The target was a DUF192 domain-containing protein from Alcanivoracaceae.

Target sequence: MRVRVDDRPTLICAEAARHYRRRLVGLIGRARLAPDQALWIPHCRSIHMFFMRFAIDAVFLDAHGRVLRVHAGLKPWRTATVWRARSVLELAVGTAADLGIKENSHVQIVADSNADRAAQRLRL

Starting minibinder sequence: MEGYLRRTERIVDQIKMSNFVRNAKRLLRIFLRMKYEYRDDSQYVTLINNGITLSELGLIKAKGNFNEAMLRKFKGSYRRRIADIRRLAREKAQ

Computed backbone of the complex, before any changes:
């Protein structure tokens, strides 16, 4: 999946985490989150950083992809909760600022299957 | 709610390396009981779930490399989870 900000494409590739607790165990093994990688947690308004080894930027979204809050540099062993949030986008530290993501920005998480199909059609 | 919070705080204060697994299991059972009792309040459930997750991850980690530094982080995180729930309880009483 690809991340768009205010209808602008980005180089950020997102992975969906439907079972946050189980997916977090996998992330615990990582030394960092790559600058072009994101974790998107649907149906989520509270995240935790238990056993993490690095900080992240946490972007809390409403049901329409509007940014409700940005927790820049959320540290290990902390939590963040935004009651109106419907999903959370986790980014490498500094990425929210680099992309201009702030409160009331619009963030879209889109499938990139059209890019794969376009590439397939061009291969003769 | 305050009864649960005081009990969990006492257990957290007693945690040391030798009793970590036993007390993490006790905390998990208490948080699960809290979740059931407050199951109709989604804000409580949201915050209680953080305590449940912390306990579950702690039990997994205790099977491997677990040291005093990790124990201190674990205890501090429990205290913050309890404080979050207490803050919510105070807000609902106003």
């Amino acid at each position: 999946m690809r991340v768009r900000v205010d209808d602008r494409p980005t180089l950020i590739c997102a992975e969906a985490a439907r079972h946050y607790r189980r997916r977090l165990v996998g992330l615990i093994g990582r030394a960092r989150l790559a600058p072009d990688q994101a974790l998107w947690i649907p149906h989520c308004r509270s995240i935790h950083m238990f056993f993490m080894r690095f900080a992240i930027d946490a972007v809390f979204l409403d049901a329409h992809g509007r940014v409700l809050r940005v927790h820049a540099g959320l540290k290990p062993w902390r939590t963040a909760t935004v009651w109106r949030a419907r999903s959370v986008l986790e980014l490498a530290v500094g990425t929210a600022a680099d992309l201009g993501i702030k409160e009331n920005s619009h963030v879209q998480i889109v499938a990139d299957s059209n890019a794969d199909r376009a590439a397939q059609r061009l291969r003769l | 709610m305050e009864g649960y919070l005081r009990r969990t705080e006492r257990i957290v204060d007693q945690i040391k390396m030798s009793n970590f697994v036993r007390n993490a299991k006790r905390l998990l059972r208490i948080f699960l009981r809290m979740k059931y009792e407050y199951r109709d309040d989604s804000q409580y459930v949201t915050l209680i779930n953080n305590g449940i997750t912390l306990s579950e991850l702690g039990l997994i980690k205790a099977k491997g490399n677990f040291n005093e530094a990790m124990l201190r982080k674990f205890k501090g995180s429990y205290r913050r989870r309890i404080a979050d729930i207490r803050r919510l309880a105070r807000e609902k009483a106003q």

All structures and effects on binding described here were inferred by computation, not observed in experiments.

## Trial 1: positions 47 and 80

With phenylalanine in place of the binder's Leu47 and tryptophan in place of Arg80, the modelled interface deteriorated relative to the parent, meaning the best design so far. Leu47 had rested against target Trp83, while Arg80 had touched target Arg78 and hydrogen-bonded to the Trp77 backbone. The variant could not be placed reliably, leaving the cause unclear, and the starting design remained the parent.

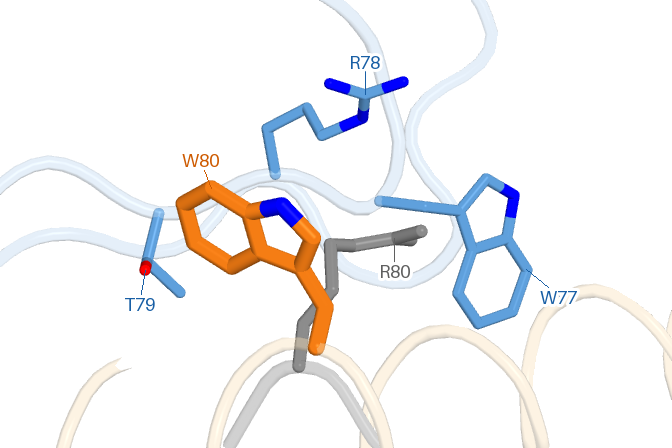
Tryptophan (orange) in place of Arg80 (gray), overlaid on the parent's pose beside target Trp77, Arg78 and Thr79 (blue). Throughout, dashed lines are the polar contacts of just the one model drawn; the discussion ignores those that don't recur across predictions.

## Trial 2: positions 53 and 81

Leucine in place of Thr53 and serine in place of Arg81 left the modelled interface essentially unchanged. Leu53 kept contact with target His48 and Phe50 and added Tyr20, whereas the short Ser81 lost arginine's contacts with target Phe50 and Thr79. Gains and losses may have cancelled, and neither swap was kept.

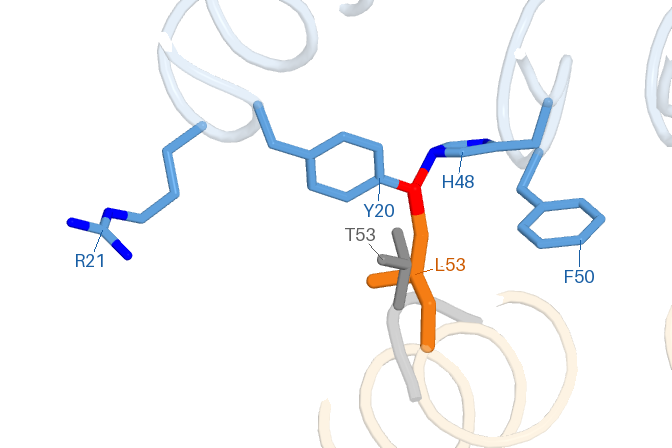
Leucine in place of Thr53, with target Tyr20, Arg21, His48 and Phe50.

## Trial 3: positions 53 and 57

Asparagine in place of Thr53 and methionine in place of Leu57 made the modelled interface deteriorate. The original pair had covered the target's His48, Phe50 and Phe51. A polar amide may have suited these rings poorly, but no dependable pose emerged to show it.

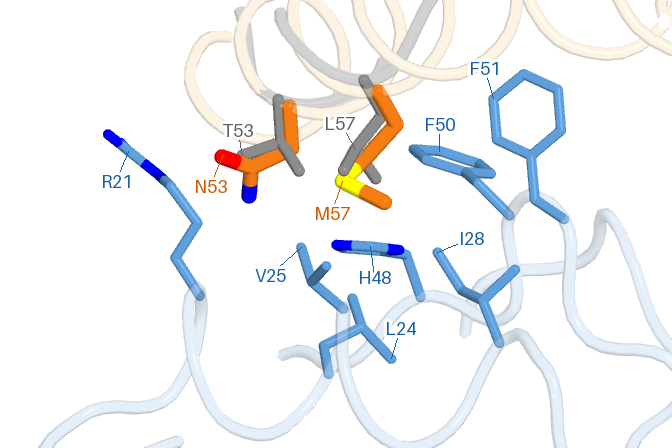
Asparagine in place of Thr53 and methionine in place of Leu57, near target His48, Phe50 and Phe51.

## Trial 4: positions 43 and 46

When phenylalanine stood in place of Gln43 and valine in place of Thr46, the modelled interface deteriorated. Both old residues had touched target Trp83, and Thr46 had hydrogen-bonded to target Arg45. Valine's lack of a hydroxyl offered one possible explanation, though the variant's placement was uncertain.

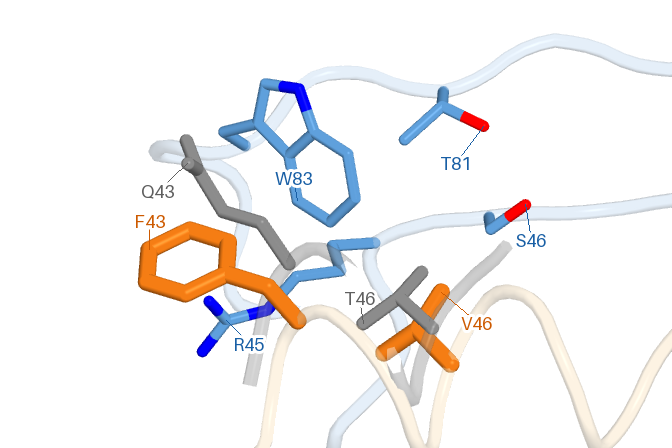
Phenylalanine in place of Gln43 and valine in place of Thr46, near target Arg45 and Trp83.

## Trial 5: position 50

With leucine in place of Asn50, the modelled interface deteriorated. Asparagine had made a hydrogen bond to target Ser46 that a hydrocarbon side chain could not supply. The complex was too uncertain to show what leucine did instead.

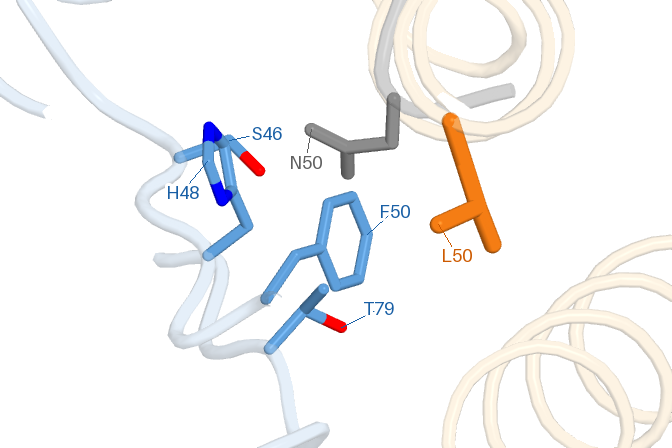
Leucine in place of Asn50, overlaid on the parent's pose beside target Ser46, His48, Phe50 and Thr79.

## Trial 6: position 74

Methionine in place of Phe74 improved the modelled interface greatly. Phenylalanine had met only target Phe51, whereas methionine reached both Phe51 and Trp77, although binder Met70 lost contact with that tryptophan. A flexible, polarizable thioether plausibly fitted the two rings better than a rigid phenyl group did. This variant became the parent.

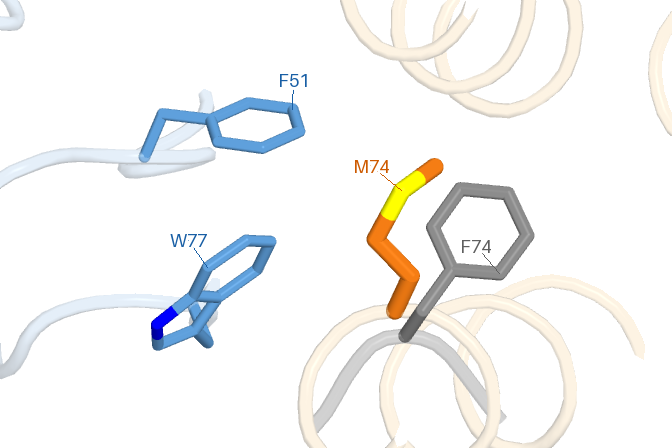
Methionine in place of Phe74, with target Phe51 and Trp77.

## Trial 7: positions 42 and 58

Alanine in place of Ser42, together with serine in place of Gly58, caused the modelled interface to deteriorate. Binder positions 42 and 46 lost their hydrogen bonds to target Arg45, and Met74 parted from target Phe51 and Trp77. New packing, including that of binder Ser58 and Phe66 against target Phe51, apparently fell short of compensating.

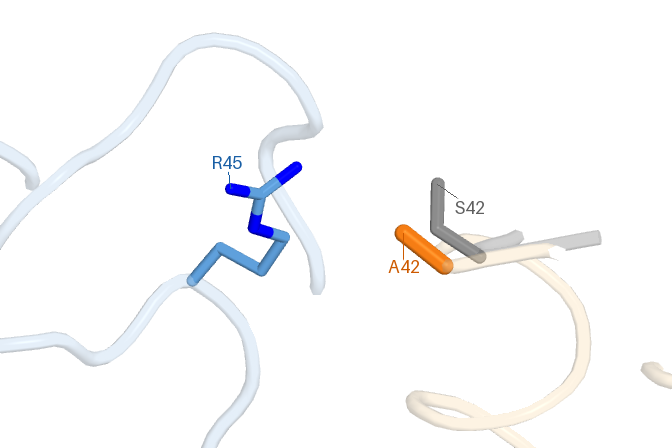
Alanine in place of Ser42, with target Arg45.

## Trial 8: position 50

Leucine in place of Asn50 was tried on the parent carrying Met74, and the modelled interface deteriorated sharply. The swap again removed the amide that had bonded to target Ser46, and again no trustworthy arrangement of the complex was found.

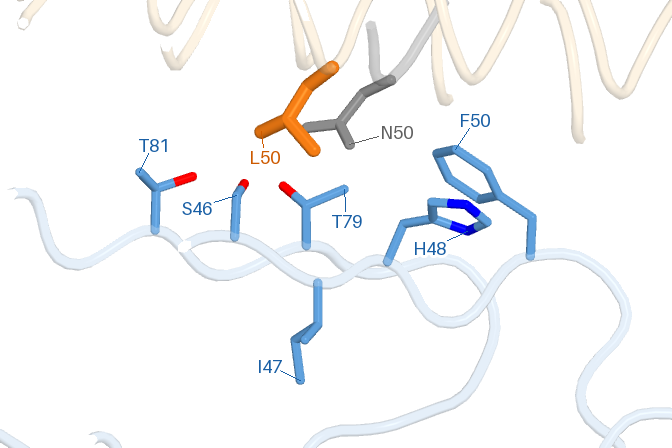
Leucine in place of Asn50, near target Ser46, His48, Phe50 and Thr79.

## Trial 9: positions 42 and 46

With tyrosine in place of Ser42 and phenylalanine in place of Thr46, the modelled interface deteriorated severely. Both rings lay against target Trp83, and Phe46 also met target Arg45 and Ser46. However, the hydrogen bonds to Arg45 disappeared, as did the one from binder Asn50 to target Ser46. Aromatic bulk seemed a poor substitute for small hydroxyl-bearing side chains here.

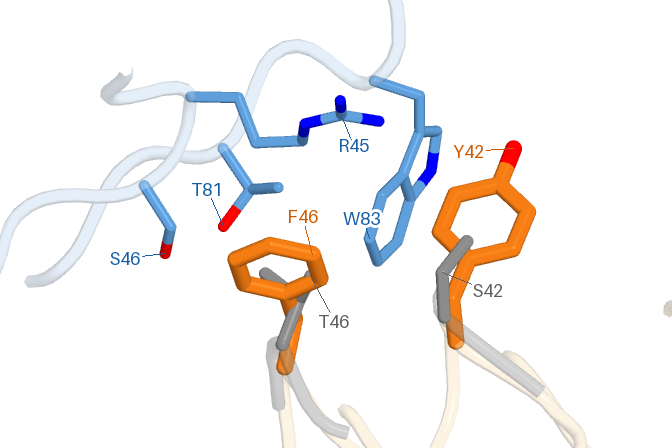
Tyrosine in place of Ser42 and phenylalanine in place of Thr46, near target Arg45, Ser46 and Trp83.

## Trial 10: positions 50 and 73

Leucine in place of Asn50, now joined by glycine in place of Lys73, improved the modelled interface. Position 50 exchanged its hydrogen bond to target Ser46 for packing against Thr79. Gly73 only grazed target Trp77, on which lysine had rested, and binder Ser77 regained a hydrogen bond to the Trp77 backbone seen in the starting design.

Since leucine alone had fared badly on the same parent, glycine made the difference in this pairing, though it was never tried by itself. Removing the lysine may have let the binder settle differently, but the contacts did not establish this. Both swaps were carried forward.

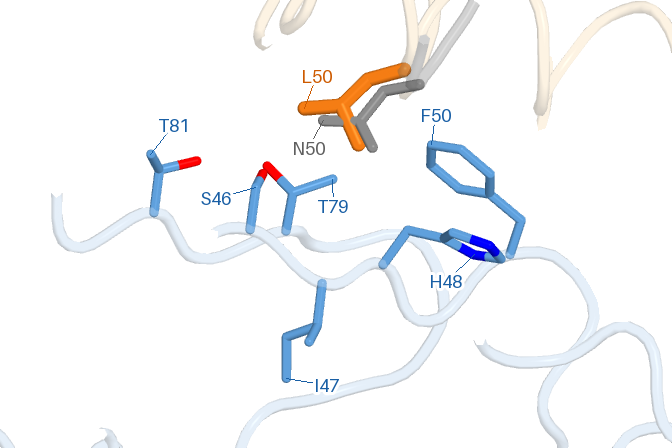
Leucine in place of Asn50, near target Ser46, His48, Phe50 and Thr79.

## Trial 11: position 84

Leucine in place of Asp84 made the modelled interface deteriorate. Either side chain merely brushed target Thr79, so the contacts did not explain the result.

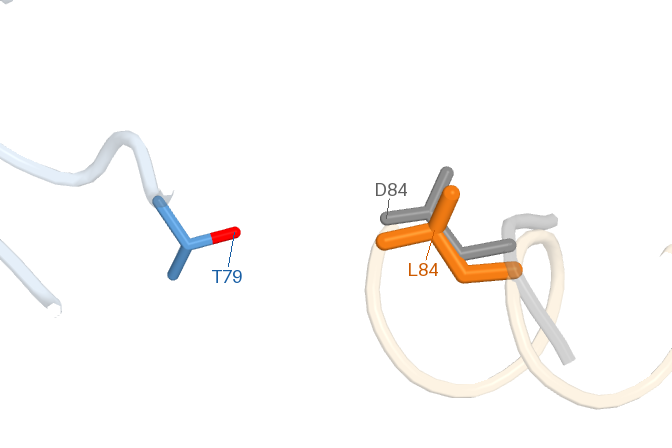
Leucine in place of Asp84, with target Thr79.

## Trial 12: positions 74 and 77

With isoleucine in place of Met74 and methionine in place of Ser77, the modelled interface deteriorated greatly. Met74 had spanned target Phe51 and Trp77, and Ser77 had bonded to the latter's backbone. Branching at one position or loss of the hydroxyl at the other could have been responsible, but the variant had no reliable pose.

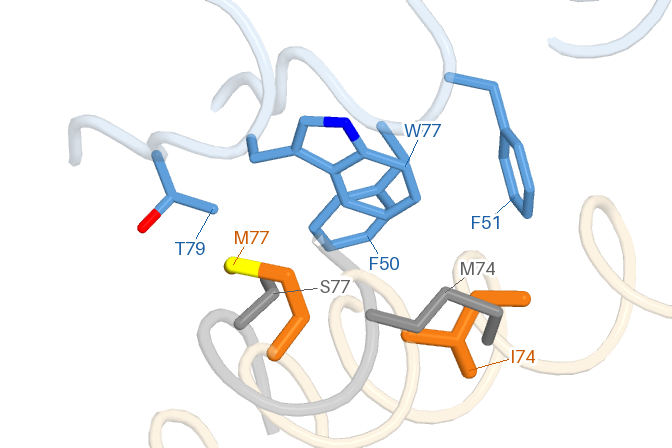
Isoleucine in place of Met74 and methionine in place of Ser77, near target Phe50, Phe51 and Trp77.

## Trial 13: positions 54 and 77

Isoleucine in place of Leu54 and arginine in place of Ser77 brought a large deterioration of the modelled interface. Leu54 had leaned on target Phe50, and Ser77 had bonded to the target's backbone at Trp77. Arginine may have been too large for serine's space, although the pose was doubtful and the two effects could not be separated.

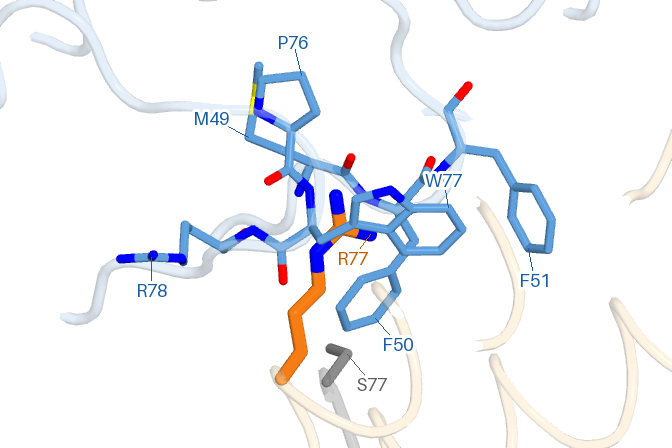
Arginine in place of Ser77, overlaid on the parent's pose near target Phe50, Phe51, Trp77 and Arg78.

## Trial 14: positions 74 and 77

When isoleucine in place of Met74 was paired with leucine in place of Ser77, the modelled interface deteriorated steeply. No credible pose showed what replaced the parent's contacts with target Phe51 and Trp77. Like the previous two variants, this one enlarged binder position 77, suggesting a preference for serine without isolating it.

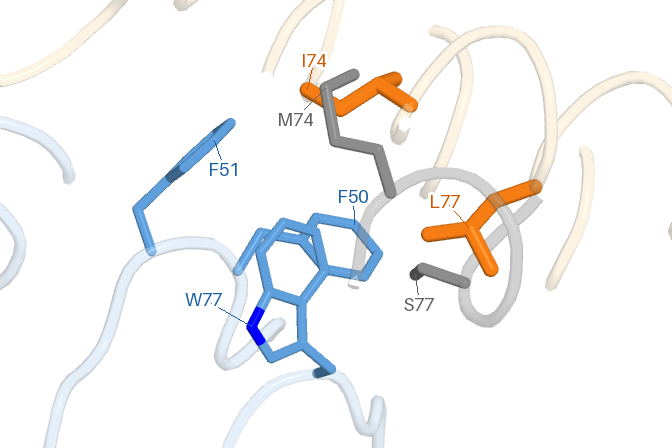
Isoleucine in place of Met74 and leucine in place of Ser77, with target Phe50, Phe51 and Trp77.

## Trial 15: positions 53 and 74

With tyrosine in place of both Thr53 and Met74, the modelled interface held about level. Tyr53 kept target His48 but lost Phe50, and Tyr74 kept target Phe51 but lost Trp77. New packing of binder Ser77 against that tryptophan perhaps offset some of the loss. The parent was retained.

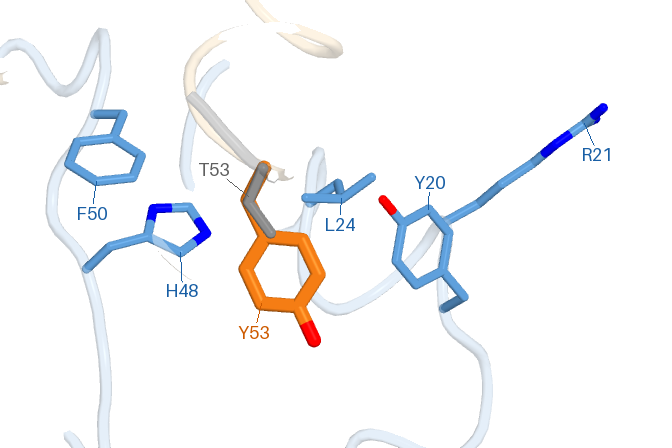
Tyrosine in place of Thr53, near target Tyr20, Leu24, His48 and Phe50.

## Trial 16: positions 65 and 81

Proline in place of Asn65 and isoleucine in place of Arg81 improved the modelled interface. Arg81 had touched and hydrogen-bonded to target Thr79, whereas Ile81 offered a nonpolar surface to target Phe50. Position 65, in a binder loop, made no lasting target contact before or after, though proline may have stiffened the loop. Neither swap could be credited alone, and both were kept.

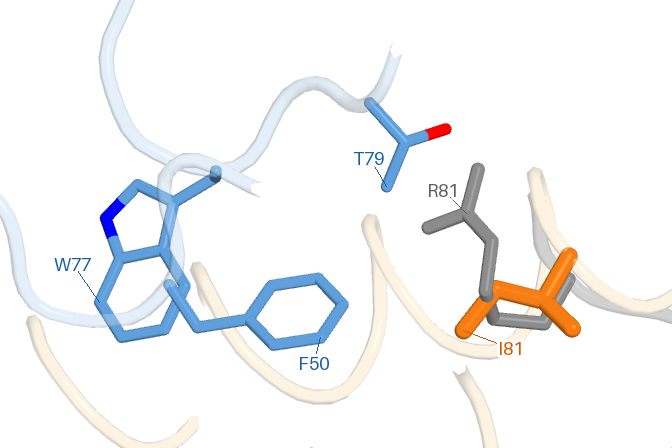
Isoleucine in place of Arg81, with target Phe50, Trp77 and Thr79.

## What the predictions favored

The best design came from trial 16 and carried Leu50, Pro65, Gly73, Met74 and Ile81. Its modelled interface was greatly improved over the start and was predicted with confidence.

Final sequence: MEGYLRRTERIVDQIKMSNFVRNAKRLLRIFLRMKYEYRDDSQYVTLINLGITLSELGLIKAKGPFNEAMLRGMKGSYRRIIADIRRLAREKAQ

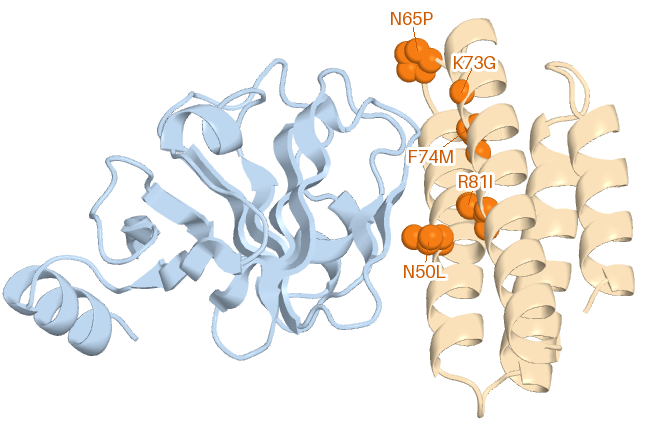
The final complex, with the target pale blue, the binder pale orange and side chains differing from the start as orange spheres.

The predictions favored a largely nonpolar face on the binder's third and fourth helices, set against the target's aromatic loop residues. Binder Thr53, Leu54, Leu57 and Ile81 gathered around target Phe50, while binder Leu57, Lys61, Met70, Met74 and the loop residue Phe66 covered target Phe51. At position 74, methionine, which also reached target Trp77, was strongly preferred to phenylalanine, although tyrosine was tolerated in one pairing. Leu50, against target Thr79, was favored only alongside Gly73.

Small hydroxyl-bearing residues supplied the polar anchors: binder Ser42 and Thr46 for target Arg45, and binder Ser77 for the target's Trp77 backbone. Binder Gln43, Thr46 and Leu47 also covered target Trp83. On the evidence of paired swaps, the predictions argued against removing those hydroxyls, enlarging position 77, or adding aromatic bulk around target Trp83.